How can a small helical protein grip a surface made largely of loops, where greasy side chains and exposed backbone lie among positively charged arginines and lysines? That is the problem posed by this site on protein YeeZ from Alteromonadaceae.

The target sequence, which may be one domain of the protein, is: MIKRISIVGCGWLGMPLAKSLLGQGYHVLGSKRHNEELAELSAAGIEAYRLELNPQLDSDNIDALLNSDLLIINIPPGRKTNTAEFHIAQISNLLAAAKRQGLKKVLFVSSTSVYGPMQGVVDESSPRLPETTSGKALKQIEDELINDAYFDASILRFSGLVGGQRKPGRFLSGKTVSGPSSPINIIHRSDCIKIISQIIKRDCWGETFNASADLHPTKQTFYQLAAEQLGLAAPNFVDGTASNKVIANNKLKASLNFQFTYPDPMAWLQDNIEEAE

The starting design, a 71-residue minibinder, is: NAGNSELLFEIAFDLFNLLMEEDADKEDVQDYIEDLKPFISDEVYEELMSLAEEGNSEEAIDALQEVVSFL

This is the structural model for those sequences.
Amino acid sequence: MIKRISIVGCGWLGMPLAKSLLGQGYHVLGSKRHNEELAELSAAGIEAYRLELNPQLDSDNIDALLNSDLLIINIPPGRKTNTAEFHIAQISNLLAAAKRQGLKKVLFVSSTSVYGPMQGVVDESSPRLPETTSGKALKQIEDELINDAYFDASILRFSGLVGGQRKPGRFLSGKTVSGPSSPINIIHRSDCIKIISQIIKRDCWGETFNASADLHPTKQTFYQLAAEQLGLAAPNFVDGTASNKVIANNKLKASLNFQFTYPDPMAWLQDNIEEAE
Amino acid sequence: NAGNSELLFEIAFDLFNLLMEEDADKEDVQDYIEDLKPFISDEVYEELMSLAEEGNSEEAIDALQEVVSFL
Repeated sequence: MIKRISIVGCGWLGMPLAKSLLGQGYHVLGSKRHNEELAELSAAGIEAYRLELNPQLDSDNIDALLNSDLLIINIPPGRKTNTAEFHIAQISNLLAAAKRQGLKKVLFVSSTSVYGPMQGVVDESSPRLPETTSGKALKQIEDELINDAYFDASILRFSGLVGGQRKPGRFLSGKTVSGPSSPINIIHRSDCIKIISQIIKRDCWGETFNASADLHPTKQTFYQLAAEQLGLAAPNFVDGTASNKVIANNKLKASLNFQFTYPDPMAWLQDNIEEAE
Repeated sequence: NAGNSELLFEIAFDLFNLLMEEDADKEDVQDYIEDLKPFISDEVYEELMSLAEEGNSEEAIDALQEVVSFL
């Protein structure tokens, strides 16, 4: 039974996730890279530890941080001056420490970027053909977890993350852009947290899930409304190359019996603006 | 190339969202700019990196918005 949860990466998604899990009665351990950030975790009720991956673990007490029933890895691979191998080494060192603690359950927060420039409907059986250094690193980390019989690991590939301070209306405001009919693939942060909670509650380990909202409004429809609701100039759309990539979420919904709070990104735009006023 | 345009758009969207955050981590910003590198000119890459190093988030957003124009 999962009672203690370690979160490596208590940032934009990780902090509200930690707070949600605490409210559900879990004991949450969390990390930040810098000592001055630990007070924020402790004030929220999180057992806080400093951890920096460089690529060796640099922590005051990695064994205490990983003394739990579940490790959630929620850090993006950094590649400032390094290759995918550096990021893979960071995670491999963390996983080795987890093994030393007897920690078997892992949730890896990945990204649909592992699929690369795929077109059409993309599900979890689709080839992973990443074009970026970060996507290549994520693919190799996924493979390490999937192929390691020691871990009972699940992979969660999020599409574009929205919610909180992320207000998309400025992004294309006043700009001339192509591809008005291209579908968008996004997911609200509150649904990301609900999905993670449901994976834990339903004991869904050893699985890989795409996580994206049910509906995929067009770039034009979504970004026009988003700009208008912020009182900003709408984007000007022209003909050009359009994508038809749609991230399928059928496995997630069936396996978790999951219902989105924000299945339609258009509804999220309307609710968020109304609540803020 | 629809696939490459969509990838550029996804990376740019993620970087934009990060730049909108208060106290955005400089190294995280630079990591997203590295992911953009195959899709942008050396001049634009150096401009984005210089703005990120200086902590000029508003100017970086402006430059990023130009990158996504006519995608």

Nothing here is measured: the structures are computed, and every effect on binding is a judgment drawn from how the modelled interface scores. Each variant is built on, and compared with, the best design so far, called the working design.

## A12G + F70L

The binder's A12, in helix 1, rests on target F171, while its F70, in helix 4, shares a backbone hydrogen bond with target T176. What happens with A12G + F70L?

The variant scores far below the starting design and is dropped. It has no reliable bound position, so contacts cannot assign blame. One plausible cause is that glycine both loosens the helix and removes a methyl group from against F171, but F70L may also contribute.

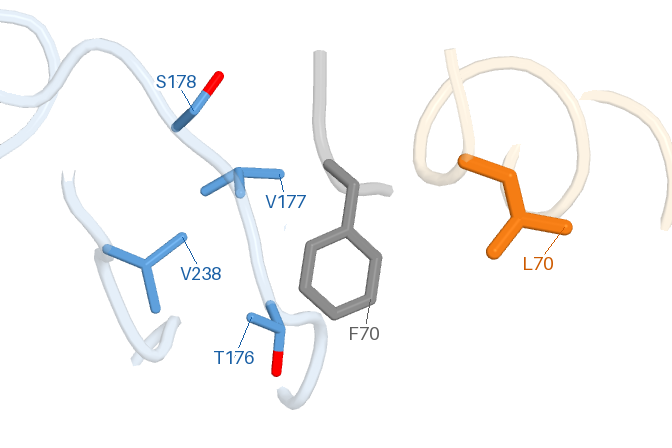
F70L, laid onto the earlier design's pose near target T176, V177 and S178, with the old side chain gray, the new one orange and target residues blue. These views use one predicted model apiece and draw its polar contacts as dashes; the discussion ignores those that don't recur across predictions.

## E27D

In binder helix 2, E27 forms salt bridges with target R33 and K80. How does E27D, with the same charge on a shorter side chain, fare?

It comes out ahead in the prediction and joins the working design. D27 only grazes R33 and K80, so the contacts do not explain the gain.

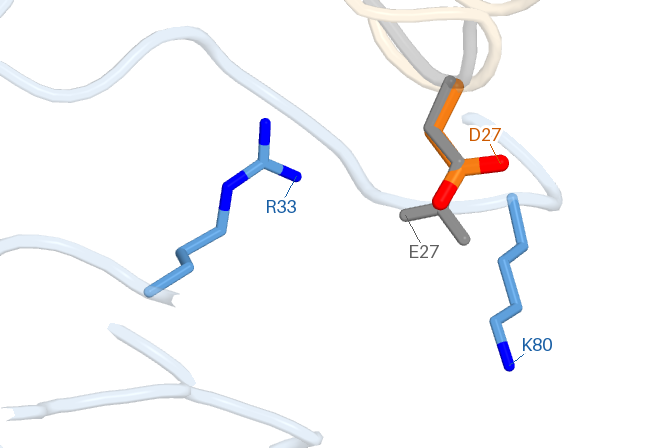
E27D beside target R33 and K80.

## F16H

The ring of binder F16, in helix 1, lies against target R170 and F171. What does F16H do?

It is predicted to be deleterious, and F16 stays. Histidine touches the same residues, but its smaller, more polar ring probably covers them less well. Binder D62 also loses its salt bridge to R170.

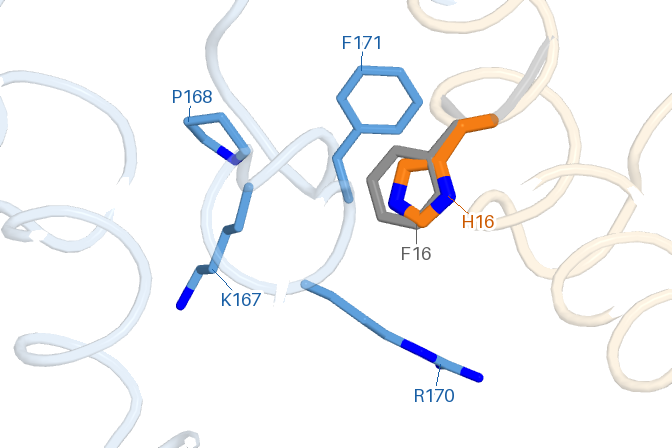
F16H with target P168, R170 and F171.

## M20Q

Near the end of helix 1, binder M20 leans on target R170. What follows when M20Q puts an amide there?

The variant scores above the working design and takes its place. Q20 lies along target R166 and K167 and hydrogen bonds to the K167 backbone. That bond is a likely source of the gain, since an amide satisfies exposed backbone far better than methionine can.

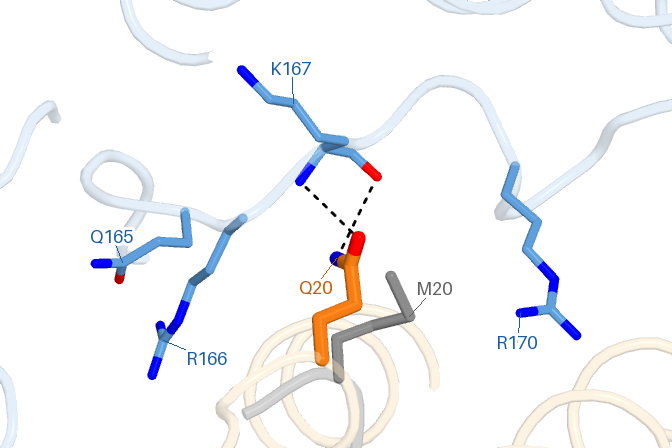
M20Q among target R166, K167 and R170.

## G3L + E6Q

At the start of helix 1, binder G3 hardly reaches target P117 and Q119, and binder E6 sits against target S243. How does G3L + E6Q compare?

The pair is predicted to be beneficial and is carried forward. L3 covers target P117, M118 and Q119, while Q6 contacts target P117, S243 and K245 and hydrogen bonds to the M118 backbone. Added nonpolar contact and the new bond could both help, though this variant cannot separate them.

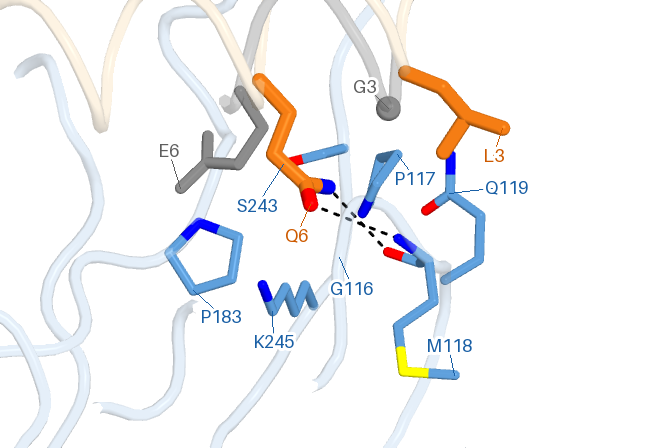
G3L + E6Q with target P117, M118, Q119, S243 and K245.

## M49R

Binder M49, in helix 3, makes no lasting contact with the target. Does adding a positive charge through M49R matter?

The variant scores about level with the working design and is not kept. R49 finds no steady partner either, as expected for a position away from the interface.

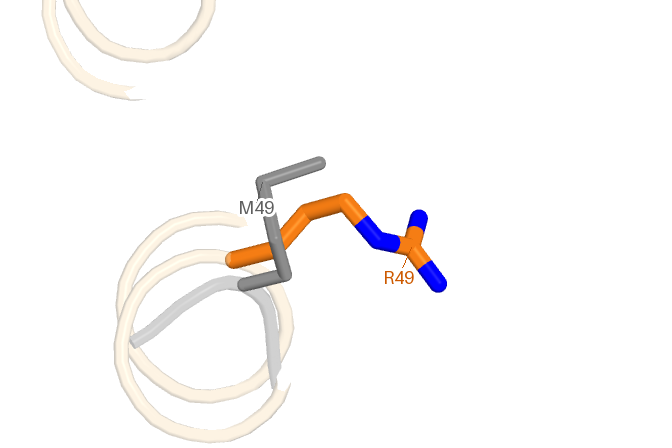
M49R, with no target residue close enough to be drawn.

## F9Y + F13M

In helix 1, binder F9 nestles among target F171, L172, K219 and Y223, and binder F13 meets target G160, V162 and F171. What comes of F9Y + F13M?

The variant comes out far behind in the prediction, so both phenylalanines stay. Y9 gains a hydrogen bond to Y223 but loses L172 and K219, and M13 keeps only F171. The new bond apparently cannot pay for the lost packing, although neither replacement can be blamed alone.

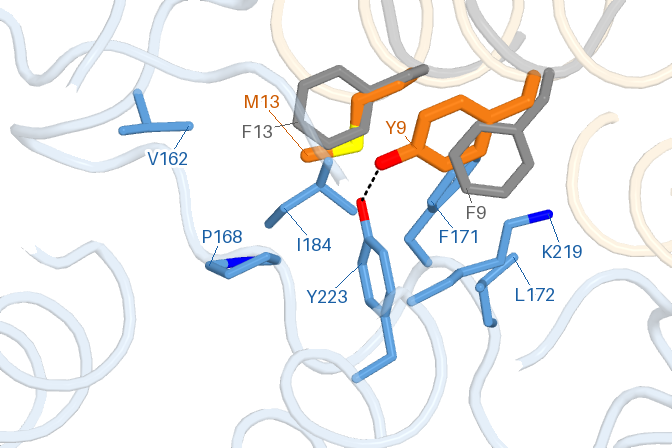
F9Y + F13M against target V162, F171, L172, K219 and Y223.

## M49R + L64V

Neither M49 nor L64, in binder helix 4, touches the target consistently. What is the effect of M49R + L64V?

It is predicted to be neutral, and neither replacement is adopted. R49 still has no steady contact, and V64 only brushes target F171, probably too lightly to matter.

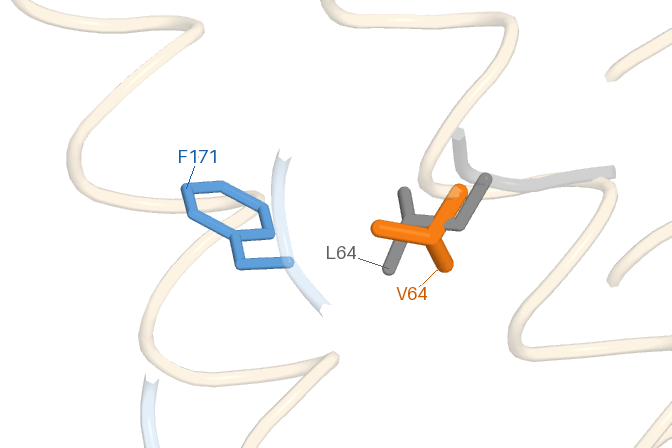
L64V near target F171.

## Q65L

Binder Q65, in helix 4, hydrogen bonds to the backbone of target R170 and rests against target K175. How does the nonpolar replacement Q65L score?

It comes out roughly even, and Q65 remains. Leucine lies against target R170 and F171, and its backbone hydrogen bonds to K175, so the new contacts may offset the lost bond.

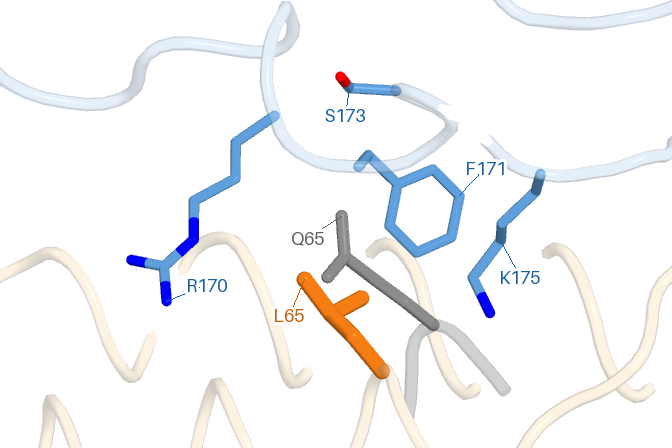
Q65L with target R170, F171 and K175.

## L3M + E10M

Binder L3 covers target P117, M118 and Q119, and farther along helix 1, E10 forms a salt bridge with target K245. Where does L3M + E10M land?

It scores below the working design and is set aside. M3 holds only P117, and M10 trades the salt bridge for contact with target S113. Either loss, or both, could account for the result.

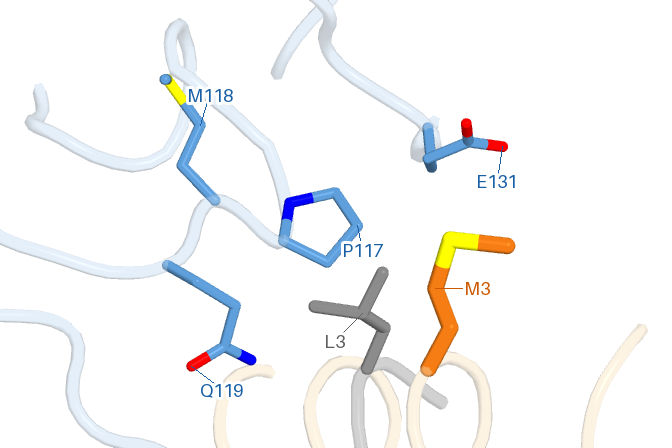
L3M beside target P117, M118 and Q119.

## S69A

Late in helix 4, binder S69 touches target K175. What happens when S69A removes its hydroxyl?

The prediction is essentially unchanged, and S69 stays. Alanine only skims target K175, T176 and V177, which suggests that the serine's contact contributes little.

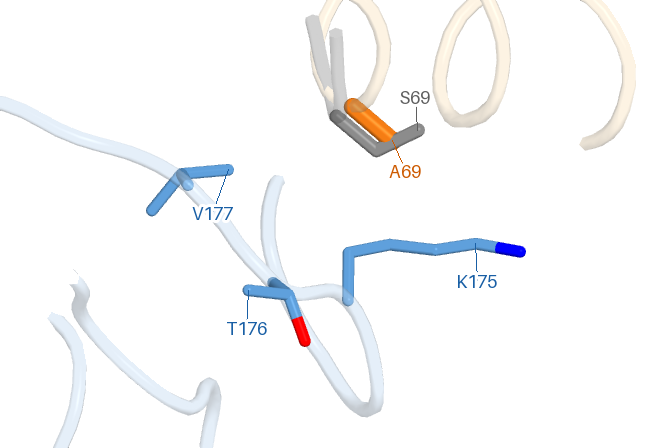
S69A near target K175, T176 and V177.

## Q6E

Binder Q6 contacts target P117, S243 and K245 and bonds to the backbone of target M118. What if Q6E restores the original glutamate while L3 remains?

The reversal comes out behind in the prediction, so Q6 is retained. E6 hydrogen bonds to S243, but the bond to M118 disappears, as does the contact between L3 and M118. Glutamine thus has value of its own in this setting, probably because its amide can donate a hydrogen bond and a carboxylate cannot.

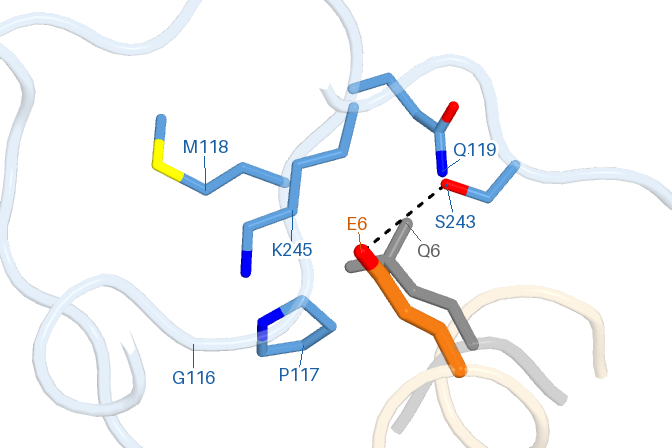
Q6E with target P117, M118, S243 and K245.

## D31G

In helix 2, binder D31 sits against target G78 and R79 and hydrogen bonds to the R79 backbone. What does removing its side chain with D31G do?

The replacement is predicted to be neutral and is not carried forward. Glycine scarcely meets that loop, but binder D27 and Q30 pick up contacts with R79, which may compensate.

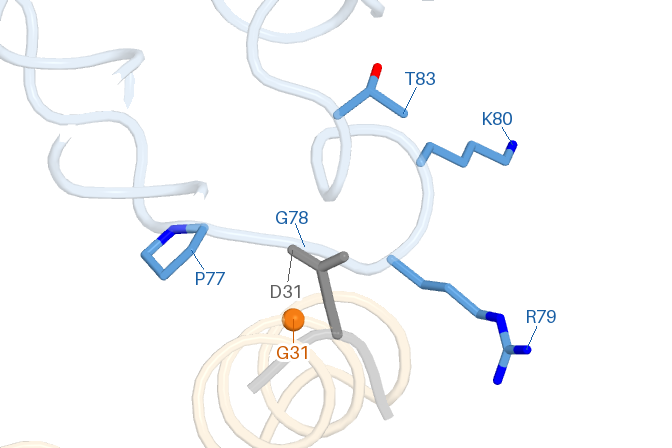
D31G beside target G78, R79 and K80.

## E66R

Binder E66, in helix 4, forms a salt bridge with target K175. How does the charge reversal E66R fare?

It scores about the same as the working design, which keeps E66. R66 makes only glancing contact with K175. The bridge seems to be worth little, perhaps because water competes for both charges.

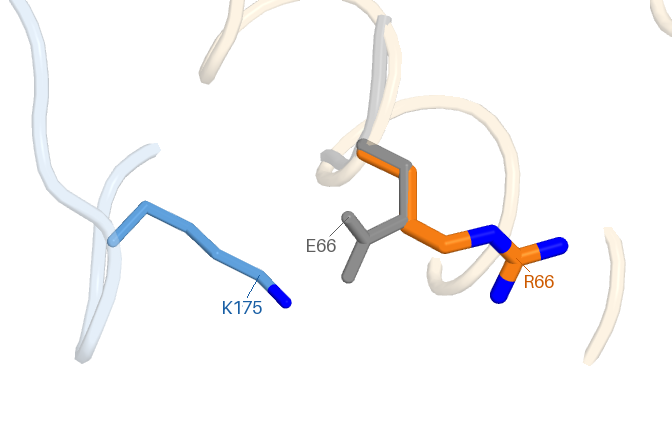
E66R near target K175.

## E58W

Early in helix 4, binder E58 holds target R170 through a salt bridge and a hydrogen bond from its own backbone. What does the large ring of E58W bring?

The replacement is predicted to be deleterious and is dropped. W58 lies on R170, but both polar links are gone, and binder I61 loses its contact with that arginine. The bulky ring may disturb the local fit while supplying no substitute bond.

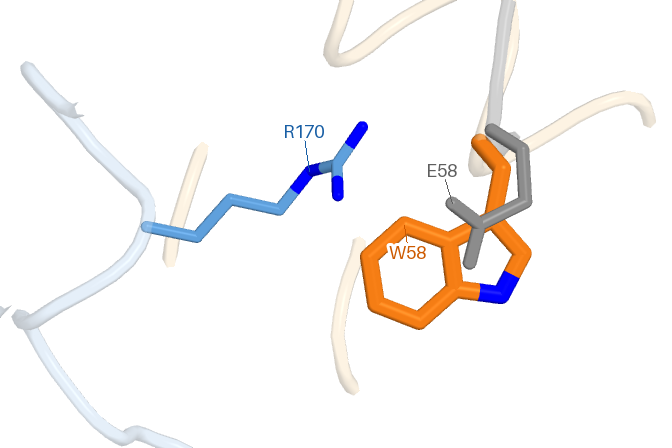
E58W against target R170.

## E58Q

Binder E58 therefore still has its salt bridge and backbone bond to target R170. What about E58Q, which keeps the shape without the charge?

It comes out about even in the prediction, and E58 stays. Q58 hydrogen bonds to R170. Taken with the tryptophan result, this suggests that a slim polar partner matters more here than the charge itself.

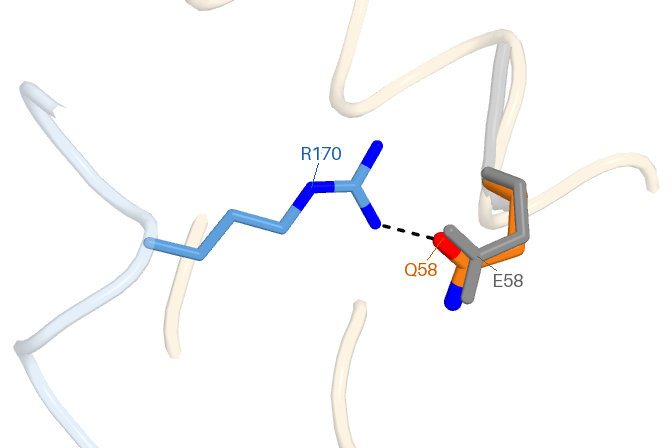
E58Q beside target R170.

## The resulting design

The best design overall carries G3L + E6Q + M20Q + E27D. It scores far above the start, and its interface is predicted with confidence.

Its sequence is: NALNSQLLFEIAFDLFNLLQEEDADKDDVQDYIEDLKPFISDEVYEELMSLAEEGNSEEAIDALQEVVSFL

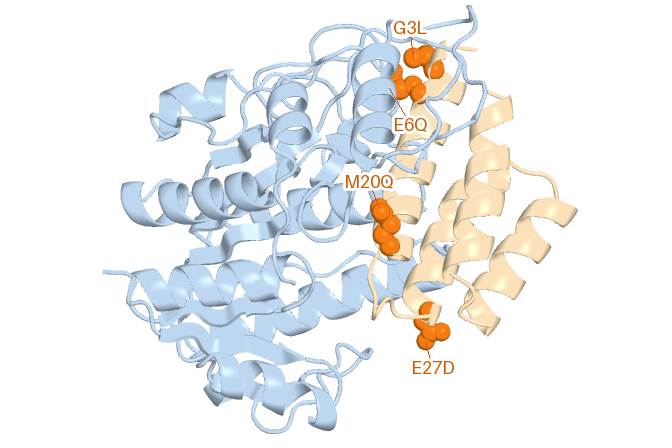
The final complex, with the target pale blue, the binder pale orange and side chains that differ from the start as orange spheres.

What, then, does this target want? The predictions favor a nonpolar core on binder helix 1, with F9, A12, F13 and F16 gathered around target F171. On either side of it, they favor glutamines at binder positions 6 and 20, which reach the backbone of target M118 and K167. They also favor keeping binder L3 over target P117 and binder E10 paired with target K245, although neither is tested alone, and aspartate at position 27, for reasons that remain unclear.

The replacements to avoid are histidine at binder position 16, glutamate at 6 and tryptophan at 58, along with the pairs A12G + F70L, F9Y + F13M and L3M + E10M. Binder positions 31, 49, 64, 65, 66 and 69 tolerate the replacements tried, and 58 accepts glutamate or glutamine. Despite the site's many positive charges, the predictions favor close packing and well-placed hydrogen bonds over simply making the binder more acidic.